Substitutions in a minibinder against a HIT domain-containing protein

Target, a HIT domain-containing protein from Lachnoanaerobaculum: MKDNNCAYCVQGDLLDKFGYPVGQMESGYLYIFKEQTKMGRVILAYKDHVSEIVDISDEERNLFFADVNKIAKVVHKVFAPSKVNYGMYGDTGCHLHMHIVPKYEGGDEWGSTFTMNPDKKYLKDSDYEEMAKIFRRDLNIEK

Starting binder, 76 residues: MEKKIPSKEEREAFFKLVISMDILIINYLDNEISTEKFDKEFEKYIKELEEISDSDEAKKAKEYFIEEYEEEKKKR

Backbone model:
């Protein structure tokens, strides 16, 4: 089911506020999170408008987590973070998504939970496109 | 030997460099640059990577890029 008020369903201007499109994976759509205090932060949004992992089958959930793992391996390879954090939060949003959040020892919020919506660091559009190209190559996906 | 944590400045330089190196490889694979230019720029970037930091992240990146570069040379 699609929701006309959901950024992940509608995409376009609503999504452009916080995400830069990378491409489609088997379970959903990959976006670079535009706020880059933690360099390499991305979002995997599930392909359908469902609220939580309990709303999909075991097989669909396994595919979603398999895609998360593939993305995290690329994040580790490219950005060499000390750790990656993973967050599925959605008190007010109804569309299943995973924040994949690289963290760097001695850096921003090391040792605590990541801030959901920071508003400190944004890149140039050319920088987002370069990052997107790298993810597409390493994940073998199209724009 | 004690693990080195890079400065903010070193990390910012590191991120710019590793993105540039990955884009260089993509452009080479897409036939956007010659083999001669690719080899020269790759050597330049590796030296810059070594100069930025002695951190674990810089060492890991260097290993990855050298391995990928050698893989591509085998295809020539």
């Amino acid at each position: 089911m699609k929701d006309n008020n959901c950024a992940y369903c509608v995409q376009g201007d609503l999504l452009d506020k916080f995400g830069y499109p990378v491409g489609q994976m088997e379970s959903g759509y990959l976006y670079i999170f535009k706020e880059q205090t933690k360099m390499g932060r991305v979002i995997l949004a599930y392909k359908d408008h469902v609220s939580e992992i309990v709303d999909i089958s075991d097989e669909e959930r396994n595919l979603f987590f398999a895609d998360v793992n593939k993305i995290a391996k690329v994040v580790h390879k490219v950005f060499a973070p000390s750790k990656v954090n993973y967050g599925m939060y959605g008190d007010t949003g109804c569309h299943l998504h995973m924040h994949i959040v690289p963290k760097y020892e001695g850096g921003d919020e090391w040792g605590s939970t990541f801030t959901m919506n920071p508003d400190k660091k944004y890149l140039k559009d050319s920088d987002y496109e370069e990052m997107a190209k790298i993810f597409r190559r390493d994940l073998n996906i199209e724009k | 030997m004690e693990k080195k944590i890079p400065s903010k400045e070193e990390r910012e330089a590191f991120f710019k460099l590793v993105i540039s190196m990955d884009i260089l490889i993509i452009n080479y694979l897409d036939n956007e640059i010659s083999t001669e230019k690719f080899d020269k720029e790759f050597e330049k970037y590796i030296k810059e990577l070594e100069e930025i930091s002695d951190s674990d992240e810089a060492k890991k990146a260097k290993e990855y890029f050298i391995e990928e570069y050698e893989e591509e040379k085998k295809k020539r």

The site comprised a helix and adjoining loop at target residues 76–80, a helix at 130–138, and loop residues including Met39, Tyr104, Glu105 and Lys121. The binder faced it with an N-terminal loop and helices 1 and 3. All structures and outcomes here were computed, and no affinity was measured. Each trial was compared with the reference, the best design up to that point. Substitutions always refer to the binder.

Trial 1. M1G, V18L and E63K changed peripheral positions: Val18 only grazed target Val78, and Met1 and Glu63 made no lasting contact. Predicted binding was reduced, and the starting design remained the reference. Leu18 merely brushed target Lys77 and Val78, while Gly1 and Lys63 stayed free, so the contacts did not explain the decline.

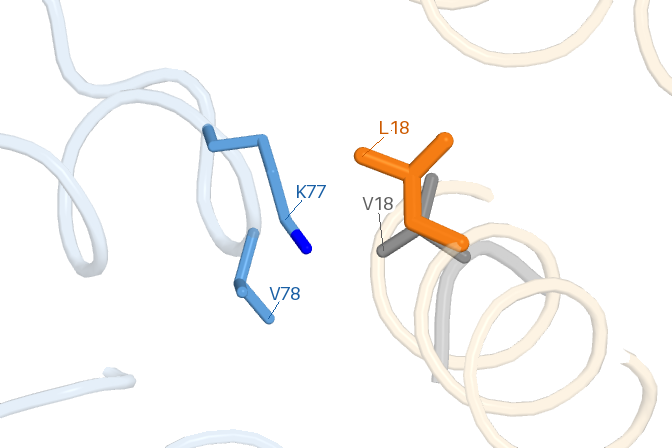
V18L beside target Lys77 and Val78, with the old side chain in gray, the new one in orange and target residues in blue. These views use one predicted model apiece and draw its polar contacts as dashes; the text goes by what most predictions agree on, which may be fewer bonds.

Trial 2. V18L was next combined with R11I and L29V. Arg11 had rested on target Tyr104 and hydrogen-bonded to the Glu105 backbone, while Leu29 had skimmed target Arg137. The variant came out far behind in the prediction, with no reliable placement on the target. Isoleucine cannot supply arginine's side-chain hydrogen bond, a plausible cost, although the substitutions could not be separated.

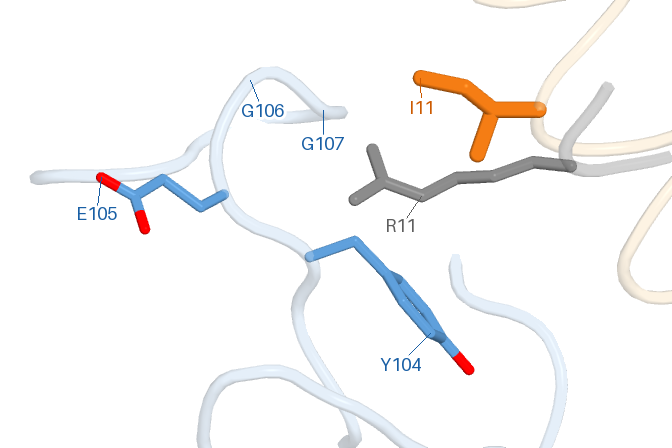
R11I near target Tyr104, Glu105, Gly106 and Gly107.

Trial 3. E12R, V18R and D22N replaced a salt bridge to target Lys121, the light contact with Val78 and packing against Ile134, respectively. The modelled interaction became much weaker, and the binding mode was uncertain. Arg12 may have repelled Lys121, and Arg18 may have brought a charge too near the nonpolar patch around Val78.

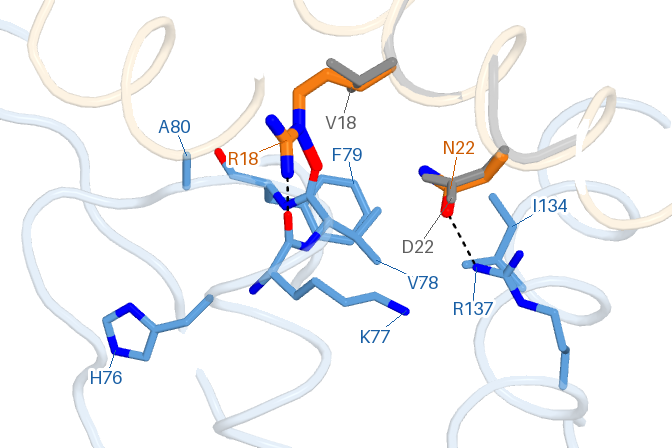
D22N and V18R with target Lys77, Val78, Phe79 and Ile134.

Trial 4. F14Y, I19K and E68D altered residues that had packed on target Ala80, packed on Ile134 and paired with Arg137, respectively. Predicted binding fell sharply. The binder shifted: Tyr14 hydrogen-bonded to the target Lys77 backbone, Lys19 paired with Glu130, and Asp68 paired with Lys77 while lying near the like-charged Asp138. The new polar contacts apparently did not offset lost packing on target Ile134 and Met39 and the broken links from Arg11 to Glu105 and Glu12 to Lys121.

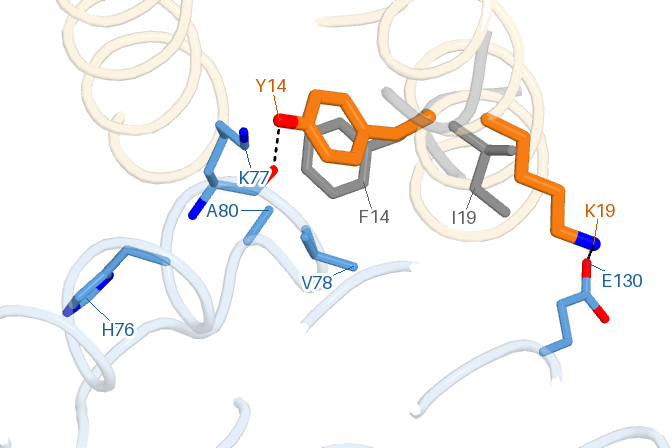
I19K and F14Y with target Lys77, Ala80 and Glu130, the old binder laid onto the new pose.

Trial 5. I5Y, I23R and Y64E were made together. Ile5 had lain against target Glu105, Ile23 against Glu130, Lys133 and Ile134, and Tyr64 had packed on and hydrogen-bonded to Lys77. The prediction put this variant far behind and gave no dependable complex. Arg23 and Glu64 both had opposite charges within possible reach, but the lost packing may have mattered more.

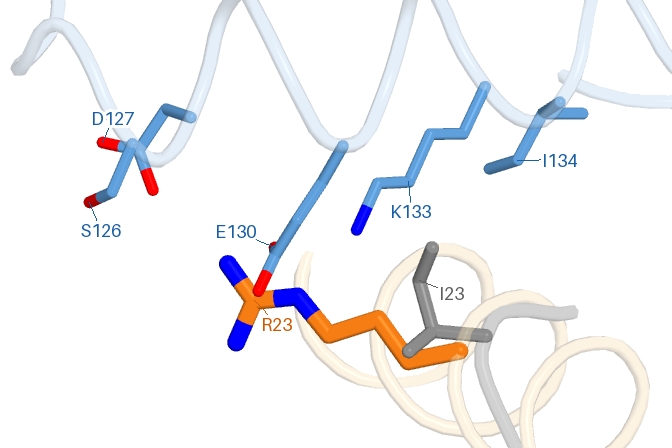
I23R with target Glu130, Lys133 and Ile134, the variant laid onto the earlier design's pose.

Trial 6. K3R, E12Y and I23M changed the binder's salt-bridge partners for target Glu105 and Lys121, together with the isoleucine lying on the 130–138 helix. Predicted binding was greatly reduced, and the binder could not be placed with confidence. Arg3 kept its charge and Met23 stayed nonpolar, making the loss of Glu12's negative charge a reasonable but unproven suspect.

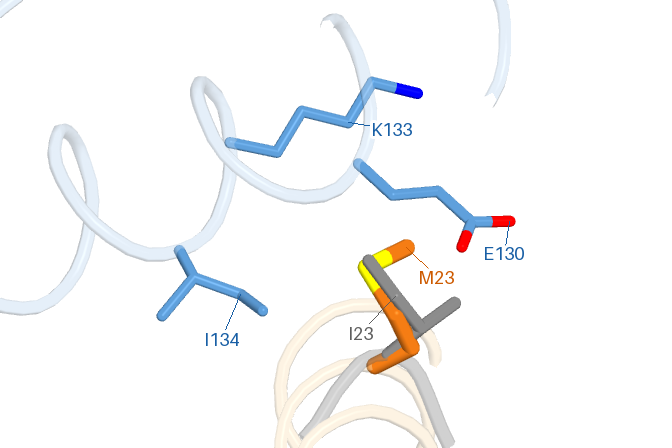
I23M against target Glu130, Lys133 and Ile134.

Trial 7. K3Y and I5S replaced the loop residues that held target Glu105, and I19M replaced a contact with Ile134. A much weaker modelled interaction followed, without a trustworthy pose. Tyrosine lacks lysine's charge and serine offers little packing surface, so the loop probably lost its hold on Glu105. The effect of the more flexible Met19 was unknown.

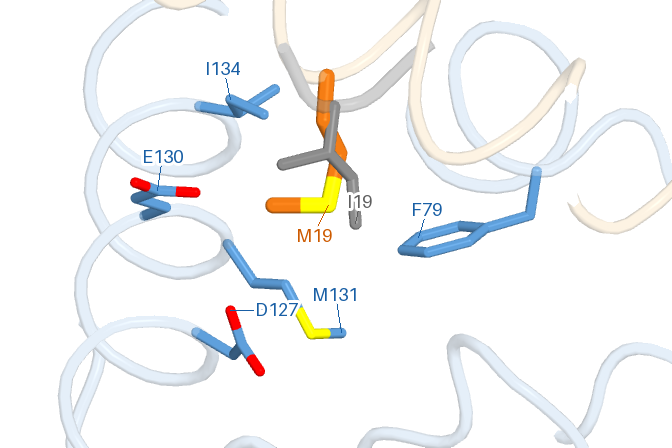
I19M among target Phe79, Glu130, Met131 and Ile134.

Trial 8. F14L, F15W and I26E changed nonpolar residues of helix 1. Phe14 had contacted target Ala80, Phe15 had contacted Met39 and Tyr104, and Ile26 had covered Lys133, Ile134 and Arg137. The design finished far behind in the prediction, its position unresolved. The reshaped side chains at 14 and 15 may have fitted poorly, and glutamate would be a poor cover for Ile134.

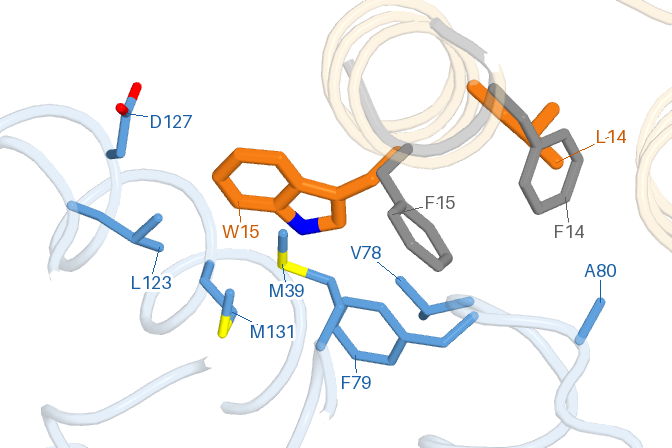
F15W and F14L with target Met39, Val78, Phe79 and Ala80.

Trial 9. S20K, D22Y and E68D were combined. Ser20 had no lasting contact, Asp22 lay against target Ile134, and Glu68 paired with Arg137. Predicted binding improved, and this variant became the reference. Tyr22 packed across target Lys77, Val78 and Ile134, while Asp68 paired with both Lys77 and Arg137 despite the nearby Asp138. Binder Leu29 and Glu72 also engaged Arg137, and Lys20 stayed free. An aromatic ring spanning the target helices probably suited this nonpolar surface better than a carboxylate, though its contribution was not isolated.

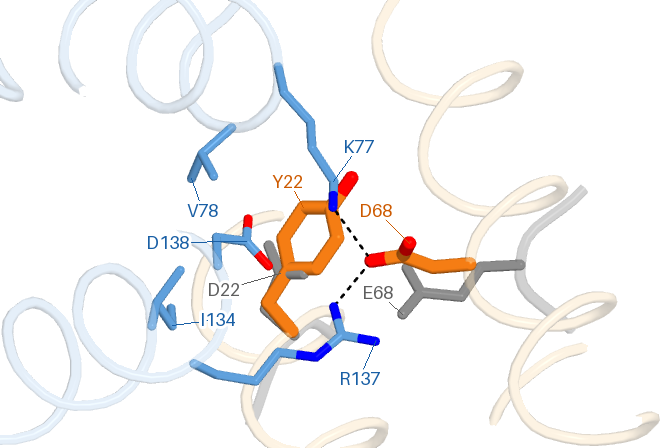
D22Y and E68D with target Lys77, Val78, Ile134, Arg137 and Asp138.

Trial 10. I5G, F14V and Y22Q shrank side chains that had packed on target Glu105, on Phe79 and Ala80, and on Lys77, Val78 and Ile134, respectively. The modelled interaction weakened greatly. Gly5 and Val14 no longer held the target, Gln22 retained only Ile134, and the salt bridge from binder Glu72 to Arg137 disappeared. Reduced packing along the interface was the likely cause.

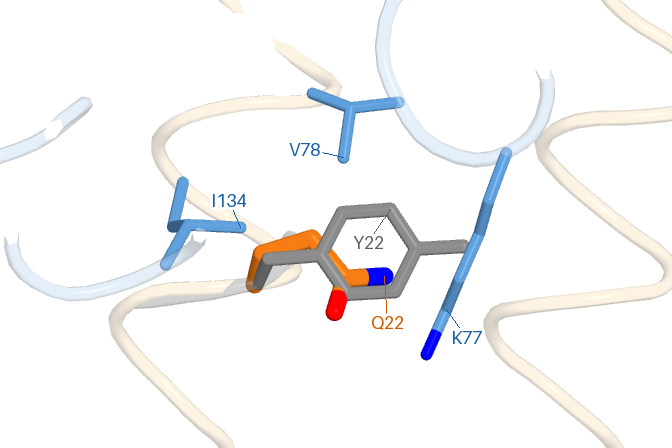
Y22Q beside target Lys77, Val78 and Ile134.

Trial 11. I5L, R11L and L29P changed residues that contacted target Glu105, the Tyr104–Glu105 loop and Arg137, respectively. This variant fell far behind in the prediction, and no credible pose emerged. Leu11 could not form the hydrogen bond to the Glu105 backbone, and proline, which lacks a backbone NH, may have distorted helix 1.

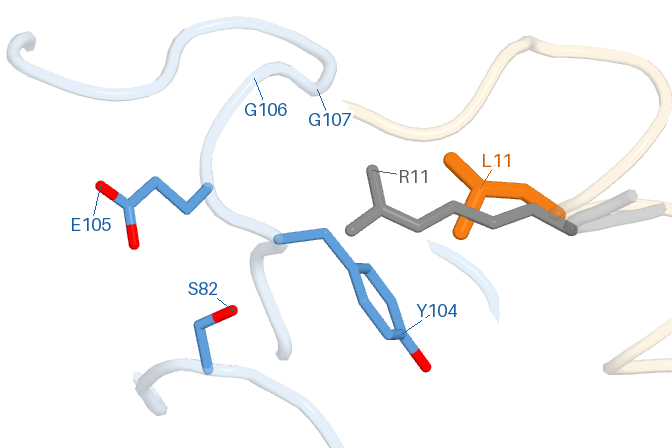
R11L near target Ser82, Tyr104 and Glu105.

Trial 12. F15Y, Y64L and D68S were tested next. Phe15 had packed on target Met39 and Tyr104, Tyr64 had packed on Lys77, and Asp68 had paired with Lys77 and Arg137. Predicted binding dropped steeply. Tyr15 kept Met39 but exchanged Tyr104 for Phe79, Leu64 still lay on Lys77, and Ser68 only hydrogen-bonded to Lys77. Losing the charge between these basic target residues was a likely cost, perhaps compounded by the altered packing at 15.

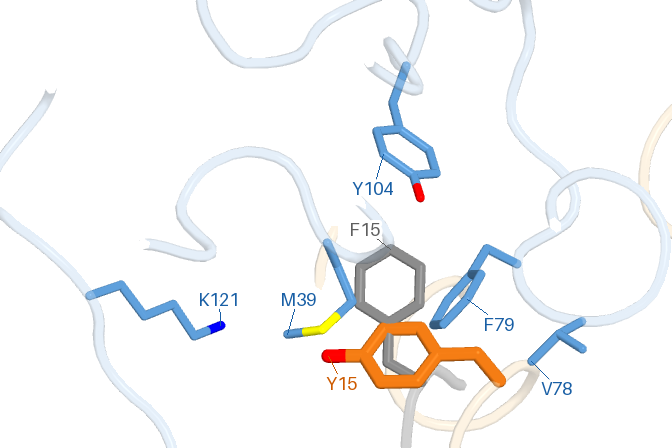
F15Y with target Met39, Phe79 and Tyr104.

Trial 13. M1G, L29A and Y64N replaced the free N-terminal residue and side chains resting on target Arg137 and Lys77, respectively. The variant came out ahead in the prediction and became the reference. Asn64 still packed on Lys77 and also hydrogen-bonded to its backbone. Gly1 and Ala29 made no lasting contact, and packing of binder Ile23 on Ile134 and Glu57 on Ala80 was lost. The short amide's reach to the backbone may have outweighed these losses, but it was not tested alone.

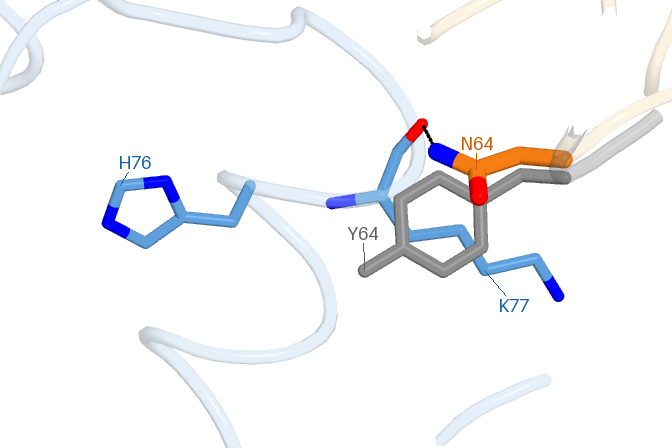
Y64N beside target His76 and Lys77.

Trial 14. P6M, V18L and K60R changed marginal positions. Pro6 was free of the target, Val18 grazed Val78 and Phe79, and Lys60 grazed Ala80. The modelled interaction got weaker. Leu18 packed on Phe79 and Arg60 hydrogen-bonded to the backbone of Ala80 and Pro81, while Met6 stayed free. However, binder Arg11 lost its hydrogen bond to Glu105, possibly because removing the proline loosened the preceding loop.

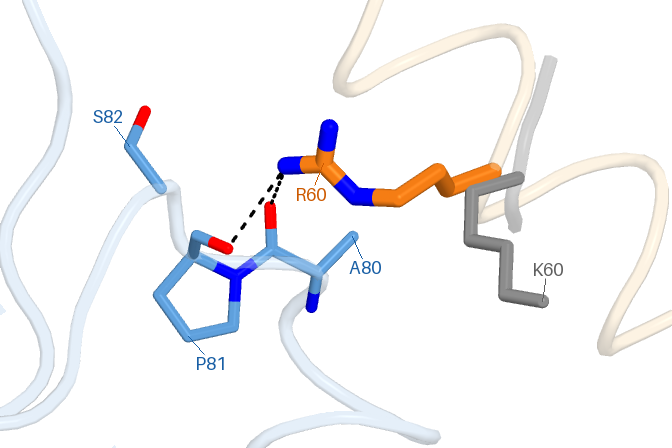
K60R with target Ala80, Pro81 and Ser82.

Trial 15. R11M, A29L and D68K replaced the arginine on target Tyr104 and Glu105, a non-contacting alanine, and the aspartate paired with Lys77 and Arg137. Predicted binding was much reduced. Met11 kept Tyr104 but lost the backbone hydrogen bond, Leu29 only skimmed Arg137, and Lys68 made just fleeting contact with Lys77 and Asp138. The charge reversal at 68 probably hurt by replacing salt bridges with a positive group among positive neighbors.

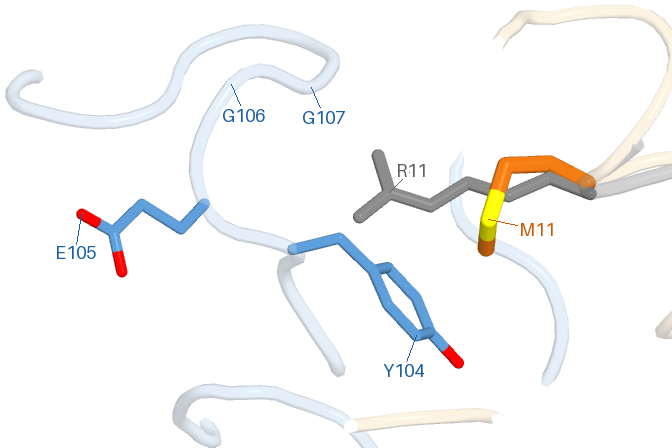
R11M against target Tyr104, Glu105, Gly106 and Gly107.

Trial 16. R11I, F14M and N64Y altered Arg11 on the target's Tyr104–Glu105 loop, Phe14 on Phe79, and Asn64 on Lys77. The prediction placed the variant behind the reference. Ile11 packed on Met39 and Tyr104 and Tyr64 on Lys77, but neither kept its predecessor's backbone hydrogen bond. Met14 lost steady contact, and binder Ile19 left Phe79 and Ile134. The new packing evidently did not compensate. Because the binder still docked with Ile11, that substitution alone may not explain trial 2.

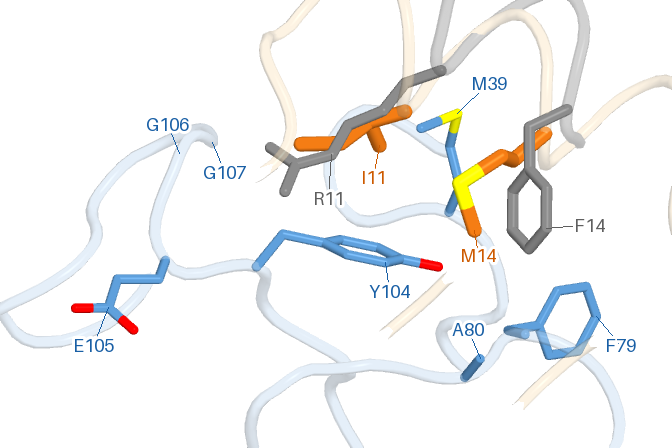
R11I and F14M with target Met39, Phe79, Tyr104 and Glu105.

Trial 17. F15L, I25D and I26Y replaced residues that had packed on target Met39 and Tyr104, brushed Arg137, and covered Lys133, Ile134 and Arg137, respectively. The modelled interaction was far weaker. Leu15 kept its partners and added Phe79, Asp25 made no lasting contact, and Tyr26 gave up Lys133 while hydrogen-bonding to Asp138. Binder Tyr22 now bonded to the Lys77 backbone, but Asn64 and Asp68 both lost Lys77. That rearrangement, perhaps driven by the bulkier Tyr26, may have outweighed the gains.

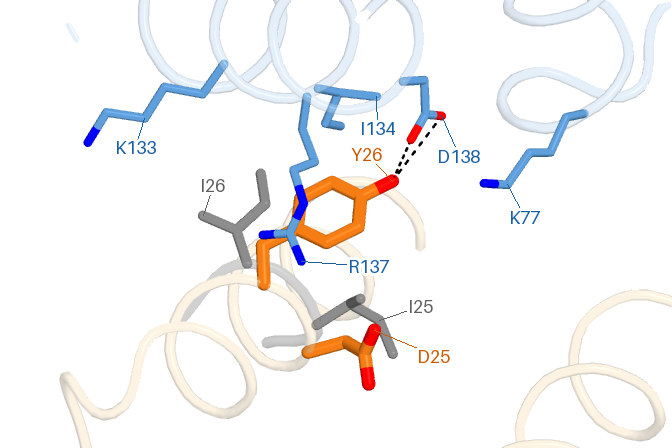
I26Y and I25D with target Lys133, Ile134, Arg137 and Asp138.

The best design was that of trial 13, carrying M1G, S20K, D22Y, L29A, Y64N and E68D. Its interface was modelled with confidence, and its predicted binding was far better than that of the starting design.

Final binder: GEKKIPSKEEREAFFKLVIKMYILIINYADNEISTEKFDKEFEKYIKELEEISDSDEAKKAKENFIEDYEEEKKKR

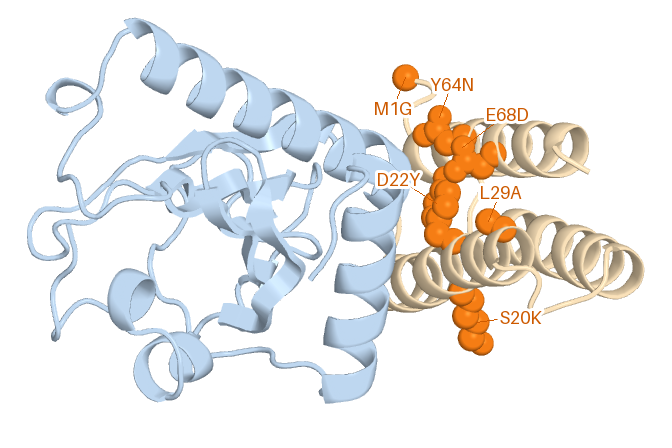
The whole final complex, with the target in pale blue, the binder in pale orange and side chains that differ from the start as orange spheres.

Because substitutions were always grouped, preferences at single positions remained inferences. The predictions favored a nonpolar face on binder helix 1: Phe14 on target Phe79, Phe15 on Met39 and Tyr104, and isoleucines at 19, 23 and 26 along the Glu130–Arg137 stretch. At position 22 they favored an aromatic side chain spanning target Lys77, Val78 and Ile134.

Around that face, they favored matched polar groups. Binder Lys3 and Ile5 held target Glu105, Arg11 packed on Tyr104 and bonded to the Glu105 backbone, and Glu12 paired with Lys121. On helix 3, the preferred arrangement was a short amide at 64 reaching the target Lys77 backbone, an acid at 68 between Lys77 and Arg137, and Glu72 also pairing with Arg137.

The predictions argued against adding charge at 19, 23 or 26, shrinking the aromatic side chains at 14, 15 or 22, removing the acids at 12 or 68, and making position 11 nonpolar. They did not favor new contacts gained at the expense of the existing hold on target Lys77 or Glu105.